The surface this binder covers runs across a helix and the neighbouring strands of a ubiquitin-like domain-containing protein from an unclassified Candidatus Epulonipiscium. It is a hydrophobic patch with a largely acidic rim. The binder is a nanobody, numbered sequentially along its chain rather than by an antibody scheme. All structures were modelled, and all effects on binding were predicted from those models, not measured.

Target sequence: MKPCEEIIVTIKIVDKGRDIDMELPTFMPWQELNFKILECLQDSMPEEYGSYCKLNAMYKGISLNDDATLASMGIWDGSIIWGTLEHKEEE

Starting nanobody: QVQLQESGGGLVQAGGSLRLSCAASGRTFFLSAMGWFRQAPGKEREFVTAISLKDGSTNYADSVKGRFTISRDNAKNTAYLQMNSLKPEDTAVYYCAGSFSRRLGPEEQYYYWGQGTQVTVSS

Predicted starting complex, target first:
Amino acid sequence: MKPCEEIIVTIKIVDKGRDIDMELPTFMPWQELNFKILECLQDSMPEEYGSYCKLNAMYKGISLNDDATLASMGIWDGSIIWGTLEHKEEE
Amino acid sequence: QVQLQESGGGLVQAGGSLRLSCAASGRTFFLSAMGWFRQAPGKEREFVTAISLKDGSTNYADSVKGRFTISRDNAKNTAYLQMNSLKPEDTAVYYCAGSFSRRLGPEEQYYYWGQGTQVTVSS
């Protein structure tokens, strides 16, 4: 028995006007997953994403809290997730 | 950081063959597809081919179907492009690219890019 372990979602990053298709694990808690996504964006596009520390997400008007998973939220392959970015603490 | 490093470019006569390699290194957790784009002088960069690192599915531009073959070695995070029956119109800088999705989508969905390798096909 193999559950669907990864799905493709489109992350619409409101702050950037950018749509990113990503294959994401369905059972990883958002607490960990948001960090991995953000790290990936920072690695690939450091000038655009280097100043941020957290990715917040909303699916069908409902925020993903730290314990949410794509599976628990009923997010399925081809779904759209709306993302917003938090800046690092001001120094 | 993720880096893509192309190799294998060069000068070849029409009808000849070349094999390109692209090795990915670094934090590749989300790297799900690799592909090749090319840009000839005075033209826009165009899609050549891509392969899913998840299931091995491929896509080819019509202009290269039957002549080019993409393959992968997941253990090395490396994609290979075998180019056969080369034509002068294949002359271009070839860029390796990487995507976060196994869906073999448009250029805007490739976020990792190599520096390019020149392929020149003489008549």
């Amino acid at each position: 028995m193999k559950p669907c372990e990864e799905i493709i979602v489109t992350i619409k990053i409101v702050d950037k006007g950018r749509d990113i298709d990503m294959e994401l694990p369905t059972f990883m808690p958002w607490q960990e997953l948001n960090f991995k996504i953000l790290e990936c964006l920072q690695d690939s596009m450091p000038e655009e994403y280097g100043s941020y520390c957290k990715l917040n997400a909303m699916y069908k008007g409902i925020s993903l809290n730290d314990d949410a998973t794509l599976a628990s939220m009923g997010i399925w392959d081809g779904s759209i997730i709306w993302g917003t970015l938090e800046h690092k603490e001001e120094e | 950081q993720v880096q893509l490093q192309e190799s294998g470019g060069g000068l070849v006569q029409a009808g000849g063959s070349l094999r390109l390699s692209c090795a990915a290194s670094g934090r590749t957790f989300f790297l799900s597809a690799m592909g090749w784009f090319r840009q000839a002088p005075g033209k826009e960069r165009e899609f050549v081919t891509a392969i899913s690192l998840k299931d091995g599915s491929t896509n080819y531009a019509d202009s290269v179907k039957g002549r080019f073959t993409i393959s992968r070695d997941n253990a090395k995070n490396t994609a290979y492009l075998q180019m056969n029956s080369l034509k002068p119109e294949d002359t271009a800088v070839y860029y390796c690219a990487g995507s976060f999705s196994r869906r073999l989508g448009p250029e805007e969905q490739y976020y990792y890019w190599g520096q390019g390798t020149q392929v020149t096909v003489s008549s």

In the starting model, CDR1 lay against the target's helix around K36 and C40, while CDR3 followed the strand from I20 to E23. Each round was compared with the parent, the best design up to that point. Replacements are always in the binder, and the residues they touch belong to the target.

## Round 1

F30→Y and S32→E were made in CDR1. F30 lay against M22, L24, K36, I37 and C40, while S32 only grazed E23. The variant ranked far worse and had no reliable pose. A hydroxyl in the hydrophobic patch and a carboxylate near E23 could each have been costly.

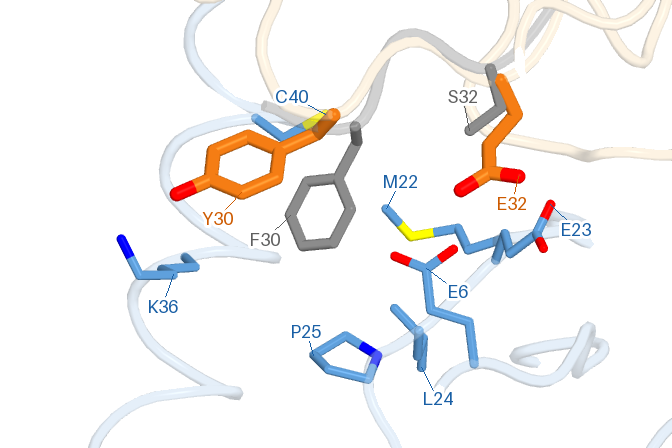
F30→Y and S32→E overlaid on the parent's pose near M22, E23 and C40, with old side chains gray, new ones orange and target residues blue. Only one of the repeated predictions is pictured each time, with dashes for its possible hydrogen bonds; the text follows the consensus of the predictions, so the two can differ.

## Round 2

S52→N, F100→Y and Q109→S came together. S52 in CDR2 had no lasting contact. In CDR3, F100 touched I20, M22 and C40 and paired its backbone with that of E23, while Q109 hydrogen-bonded to the backbone of D19 and D21. Predicted affinity decreased sharply, and the placement became uncertain. Serine may be too short to replace glutamine's bonds, and tyrosine added polarity beside hydrophobic residues.

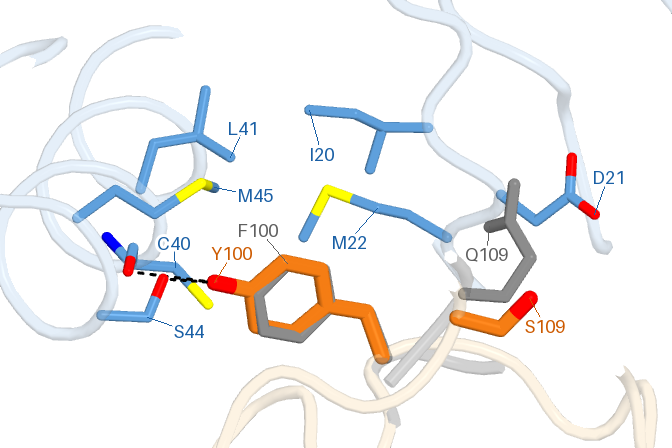
F100→Y and Q109→S near target I20, D21, M22 and C40.

## Round 3

F100→L and Q109→N changed the ring beside M22 and the amide bonded to the D19 and D21 backbone. The modelled interaction got much weaker, with no dependable pose. Both replacements kept the general chemistry but reduced the size, so reach may matter at either position.

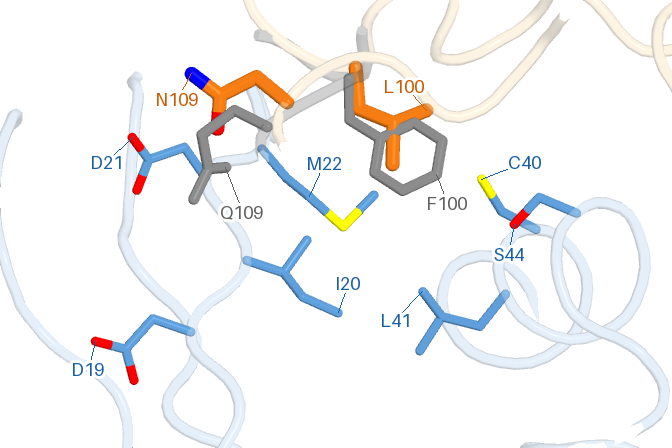
F100→L and Q109→N with target D19, D21, M22 and C40.

## Round 4

S101→R and Y111→F altered CDR3 where S101 met D21 and Y111 rested on I20 and M45. The design ranked worse, and its contacts could not be trusted. Arginine might have been too bulky despite the nearby acid, though the lost hydroxyl could not be assessed separately.

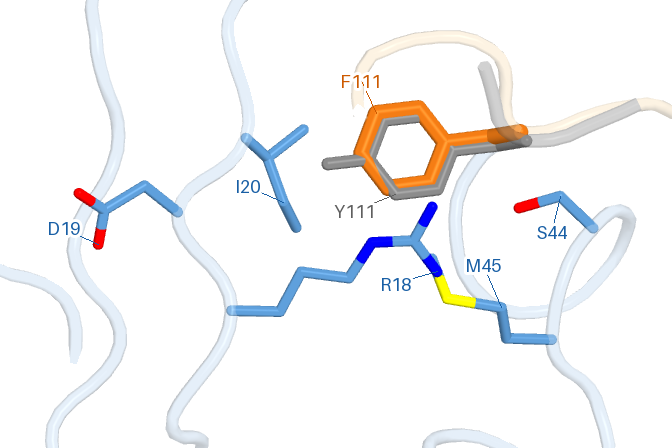
Y111→F beside target R18, I20 and M45.

## Round 5

R27→S, F29→L and R103→K were combined. R27 formed salt bridges with E39 and D43, F29 leaned on K36, and R103 touched I8 and paired with D21. The set was predicted to diminish binding and gave no settled pose. It removed a charge and a ring from CDR1, but no single replacement could be blamed.

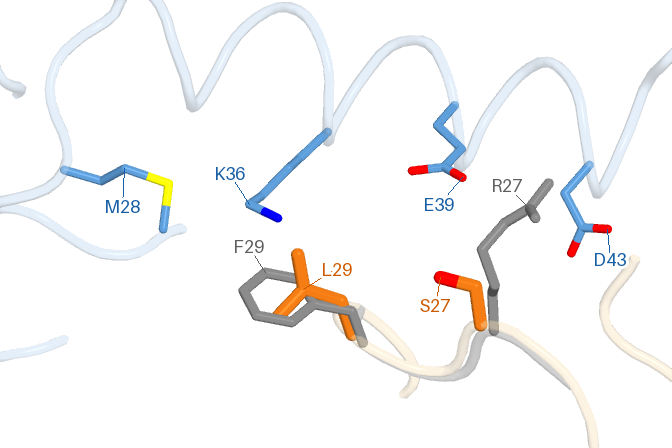
F29→L and R27→S near target K36, E39 and D43.

## Round 6

S52→N and F100→Y returned, now with Y111→R. S52 had no steady partner, whereas the two rings together covered I20, M22, C40 and M45. The modelled interface deteriorated greatly, leaving the pose unresolved. Making both hydrophobic contacts more polar was a plausible cause.

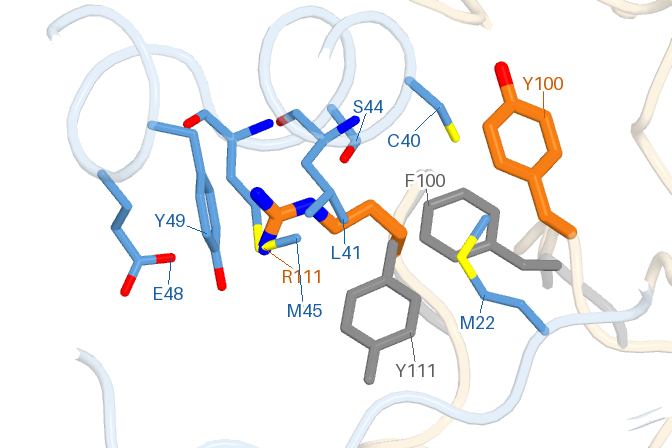
F100→Y and Y111→R superimposed on the parent's pose, near target M22, C40 and M45.

## Round 7

F30→V shrank the ring lying between M22 and the helix, and R103→N replaced the arginine touching I8 and D21. The variant ranked far worse and could not be placed with confidence. Valine probably covered too little of the patch, although the change at 103 may have contributed.

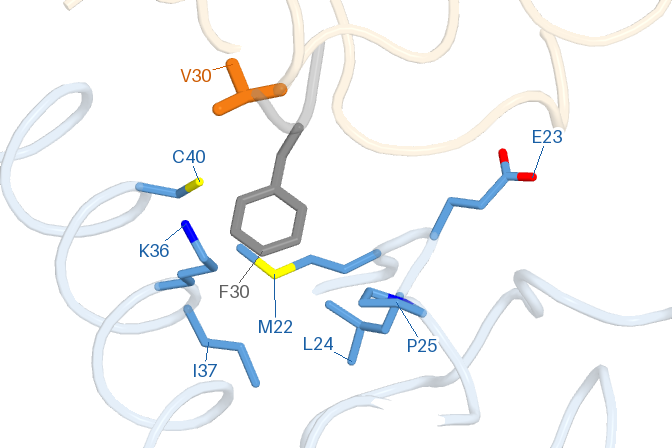
F30→V among target M22, L24, I37 and C40.

## Round 8

R27→E reversed the charge facing E39 and D43, and F30→Y added a hydroxyl to the ring near L24 and I37. Predicted affinity decreased steeply, and no clear pose emerged. Repulsion from the acidic rim, a poorly accommodated hydroxyl, or both could account for it.

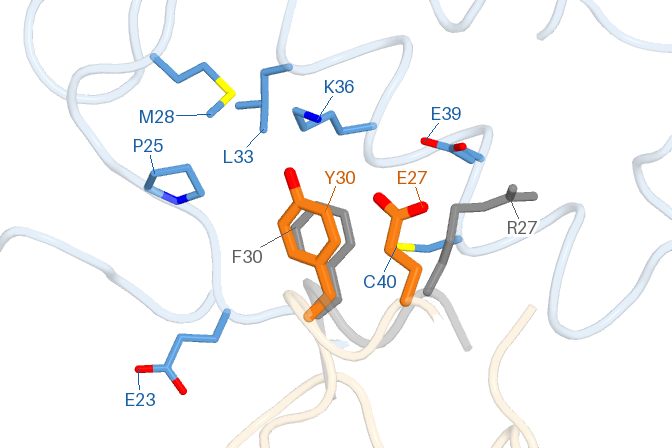
F30→Y and R27→E near target L33, K36, E39 and C40.

## Round 9

R27→H and Y111→E replaced the partner of E39 and D43 and the ring over I20 and M45. The modelled interaction got far weaker, with the binder's position in doubt. Glutamate is a poor match for hydrophobic side chains, making it a likely contributor.

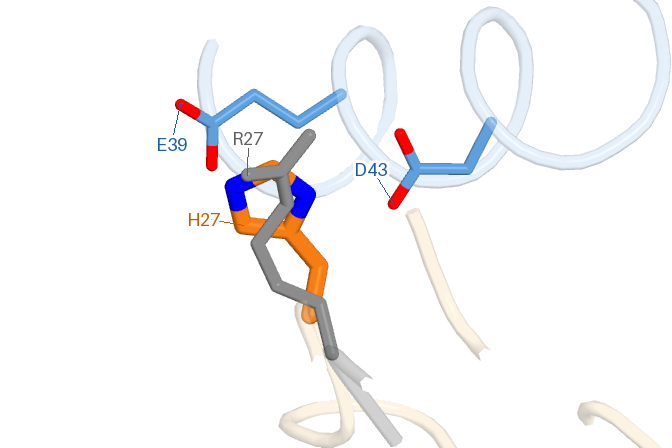
R27→H beside target E39 and D43.

## Round 10

R27→K changed the residue bridging E39 and D43, and Y112→L changed the one resting on S44. The design ranked about the same, so the parent stayed. K27 kept only the E39 salt bridge, and L112 still met S44. Elsewhere, contacts with L33 and R18 appeared, while F100 lost I20 and Q109 lost its bond to D19. These shifts may have offset one another.

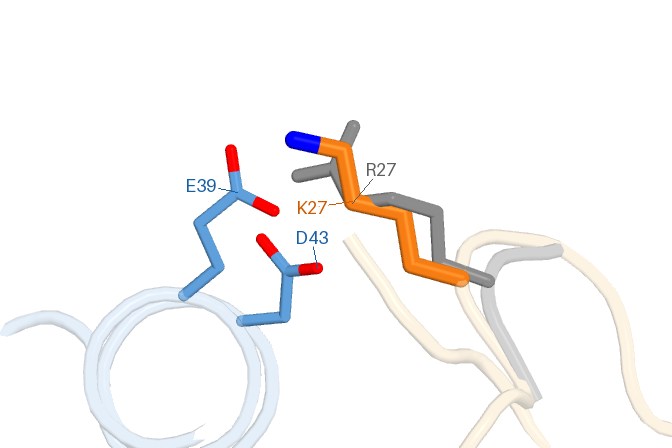
R27→K with target E39 and D43.

## Round 11

R27→P and F29→Y altered the contacts with E39, D43 and K36. Predicted affinity was essentially unchanged, and the parent was retained. P27 merely brushed D43, Y29 still lay on K36, and the backbone of binder V2 gained a hydrogen bond to D43. The salt bridges at 27 thus seemed dispensable, at least in this combination.

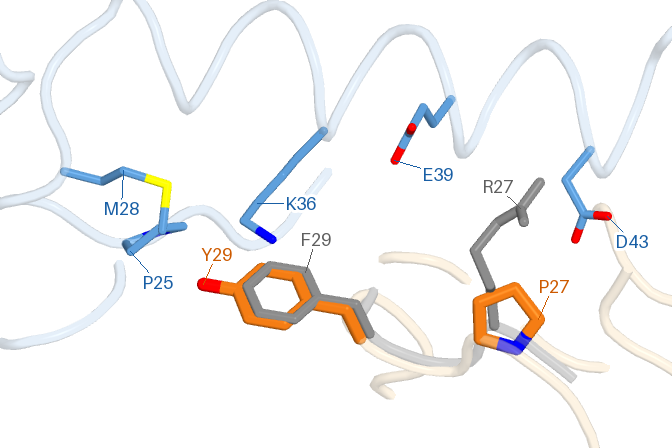
F29→Y and R27→P near target K36, E39 and D43.

## Round 12

S32→T and S101→I enlarged two serines, the first skimming E23 and the second touching D21. The modelled interface deteriorated, and the pose was unreliable. Branched side chains may have crowded the binder where it approached the strand.

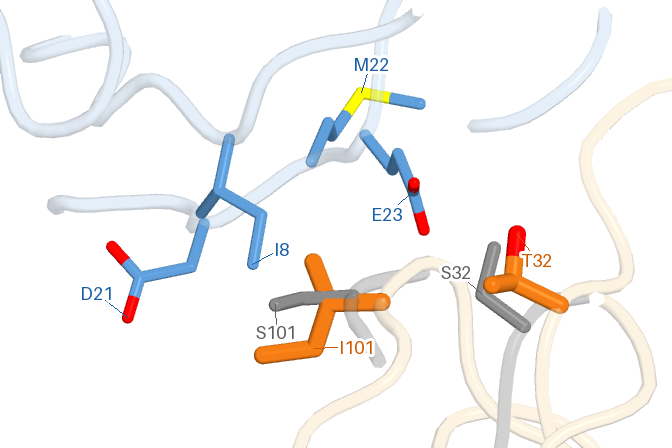
S101→I and S32→T near target D21, M22 and E23.

## Round 13

R103→L replaced the arginine that touched I8 and paired with D21, and Y111→F removed the hydroxyl from the ring on I20 and M45. The modelled interface improved, and this design became the parent. L103 kept I8 without the salt bridge, and F111 added R18 to its contacts. Binder S101 also reached M22, and E108 formed a backbone hydrogen bond with R18. More hydrophobic side chains probably suited these spots, though the credit could not be divided. The result also cast suspicion on S101→R in round 4.

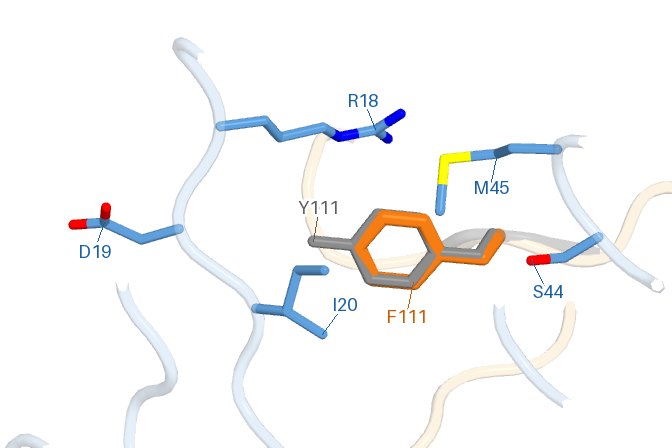
Y111→F against target R18, I20 and M45.

## Round 14

R27→G, F30→D and S101→T were made on the new parent, where R27 paired with D43, F30 covered the central patch, and S101 touched D21 and M22. They were predicted to diminish binding severely, and no credible pose remained. An aspartate among hydrophobic residues was the most obvious mismatch.

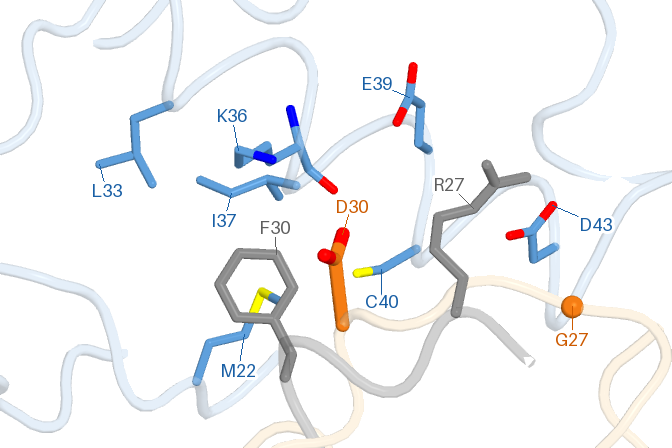
F30→D and R27→G near target M22, I37, C40 and D43.

## Round 15

S32→P, R102→G and Y110→E came together. S32 and Y110 had only glancing contact with E23 and R18, respectively. R102 touched I8 and held E23 through a salt bridge and a backbone hydrogen bond. The variant ranked far worse and lacked a trustworthy pose. Glycine removed the charge pairing, and either it or proline could have disturbed a loop's shape.

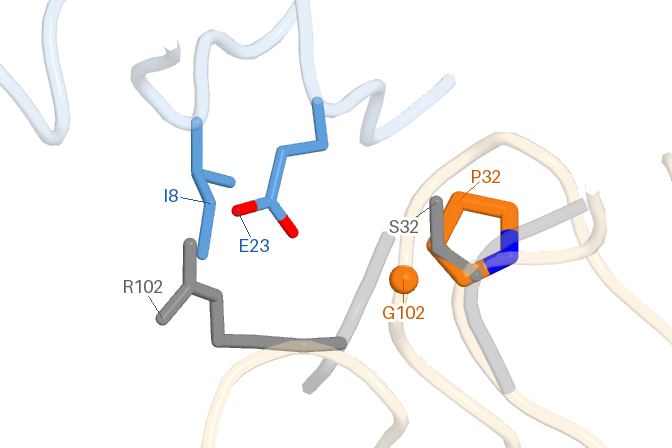
R102→G and S32→P laid over the parent's pose, with target I8 and E23.

## Round 16

F29→R, K54→N and F111→S touched all three CDRs. F29 lay on P25 and K36, K54 paired with E6 and touched E23, and F111 covered R18, I20 and M45. The modelled interaction got much weaker, and the placement was doubtful. Two lost rings, a lost salt bridge and a positive charge beside K36 offered several possible explanations.

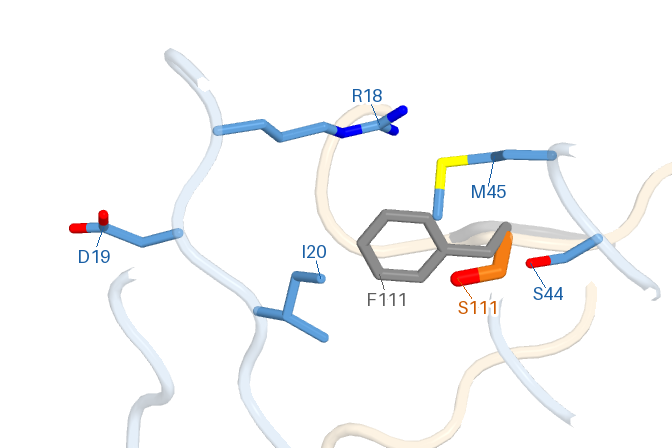
F111→S overlaid on the parent's pose beside target R18, I20 and M45.

## Round 17

F100→Y and S101→P changed adjacent residues lying along I20 to E23, with F100 also reaching C40. Predicted affinity decreased heavily, with no convincing pose. Besides the added hydroxyl, proline may have distorted the backbone next to the pairing with E23.

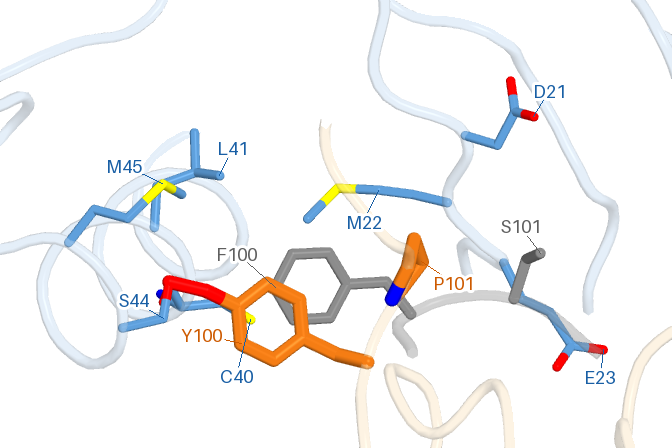
F100→Y and S101→P near target D21, M22, E23 and C40.

## Round 18

S99→A, E108→D and Y112→D were made in CDR3. S99 had no regular partner, E108 had a backbone hydrogen bond with R18, and Y112 rested on S44. The modelled interaction got stronger, and all three were carried into the new parent. D112 hydrogen-bonded to S44, D108 only skimmed R18, and A99 stayed out of steady contact. The new bond may have helped, as might an effect of alanine on loop shape, but neither was isolated.

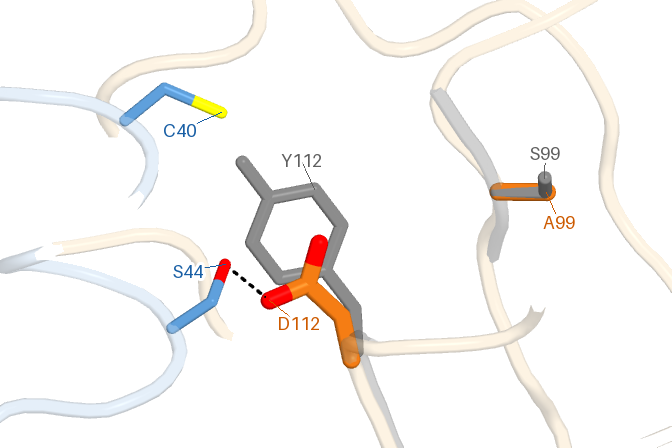
Y112→D and S99→A near target C40 and S44.

## Round 19

F100→Y and Q109→S again changed the ring on I20, M22 and C40 and the amide bonded to the D19 and D21 backbone. The design ranked far worse, and the parent stood. Y100 kept M22, C40 and the E23 backbone pairing and gained a hydrogen bond to S44, but lost I20. S109 gave up the strand bonds and only grazed R18, while S101 lost M22. The new bond apparently could not make up for a looser hold on the strand.

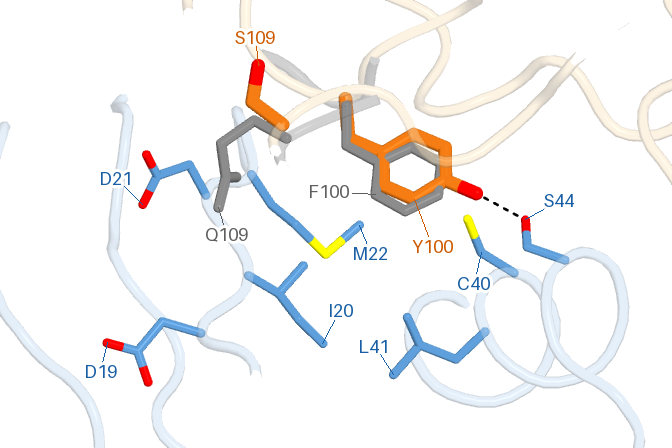
F100→Y and Q109→S among target D19, I20, D21 and S44.

## What the target wants

The best design came from round 18 and carried S99→A, R103→L, E108→D, Y111→F and Y112→D. It ranked far better than the start, although its predicted interface was only moderately confident.

Final nanobody: QVQLQESGGGLVQAGGSLRLSCAASGRTFFLSAMGWFRQAPGKEREFVTAISLKDGSTNYADSVKGRFTISRDNAKNTAYLQMNSLKPEDTAVYYCAGAFSRLLGPEDQYFDWGQGTQVTVSS

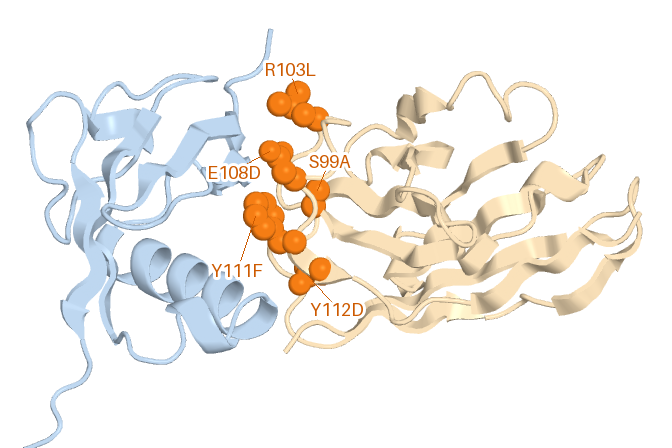
The final complex, with the target pale blue, the binder pale orange and side chains that differ from the start as orange spheres.

The predictions favor phenylalanine at binder positions 30 and 100, covering the hydrophobic surface around target M22 and C40. Every variant that changed either ranked far worse, even with tyrosine, though always alongside other replacements. They also favor hydrophobic side chains at 111, against I20 and M45, and at 103, against I8.

Along the strand, the models favor a small serine at 101 and a glutamine at 109 long enough to reach the D19 and D21 backbone. K54 and R102 supply positive partners for target E6 and E23. The rim appears more forgiving: position 27 tolerated lysine or proline, 29 tolerated tyrosine, and 112 accepted leucine or an aspartate bonded to S44. The changes to avoid, on these predictions, are smaller or more polar residues at 30 and 100, small or charged ones at 111, bulk or proline at 101, and shortening at 109.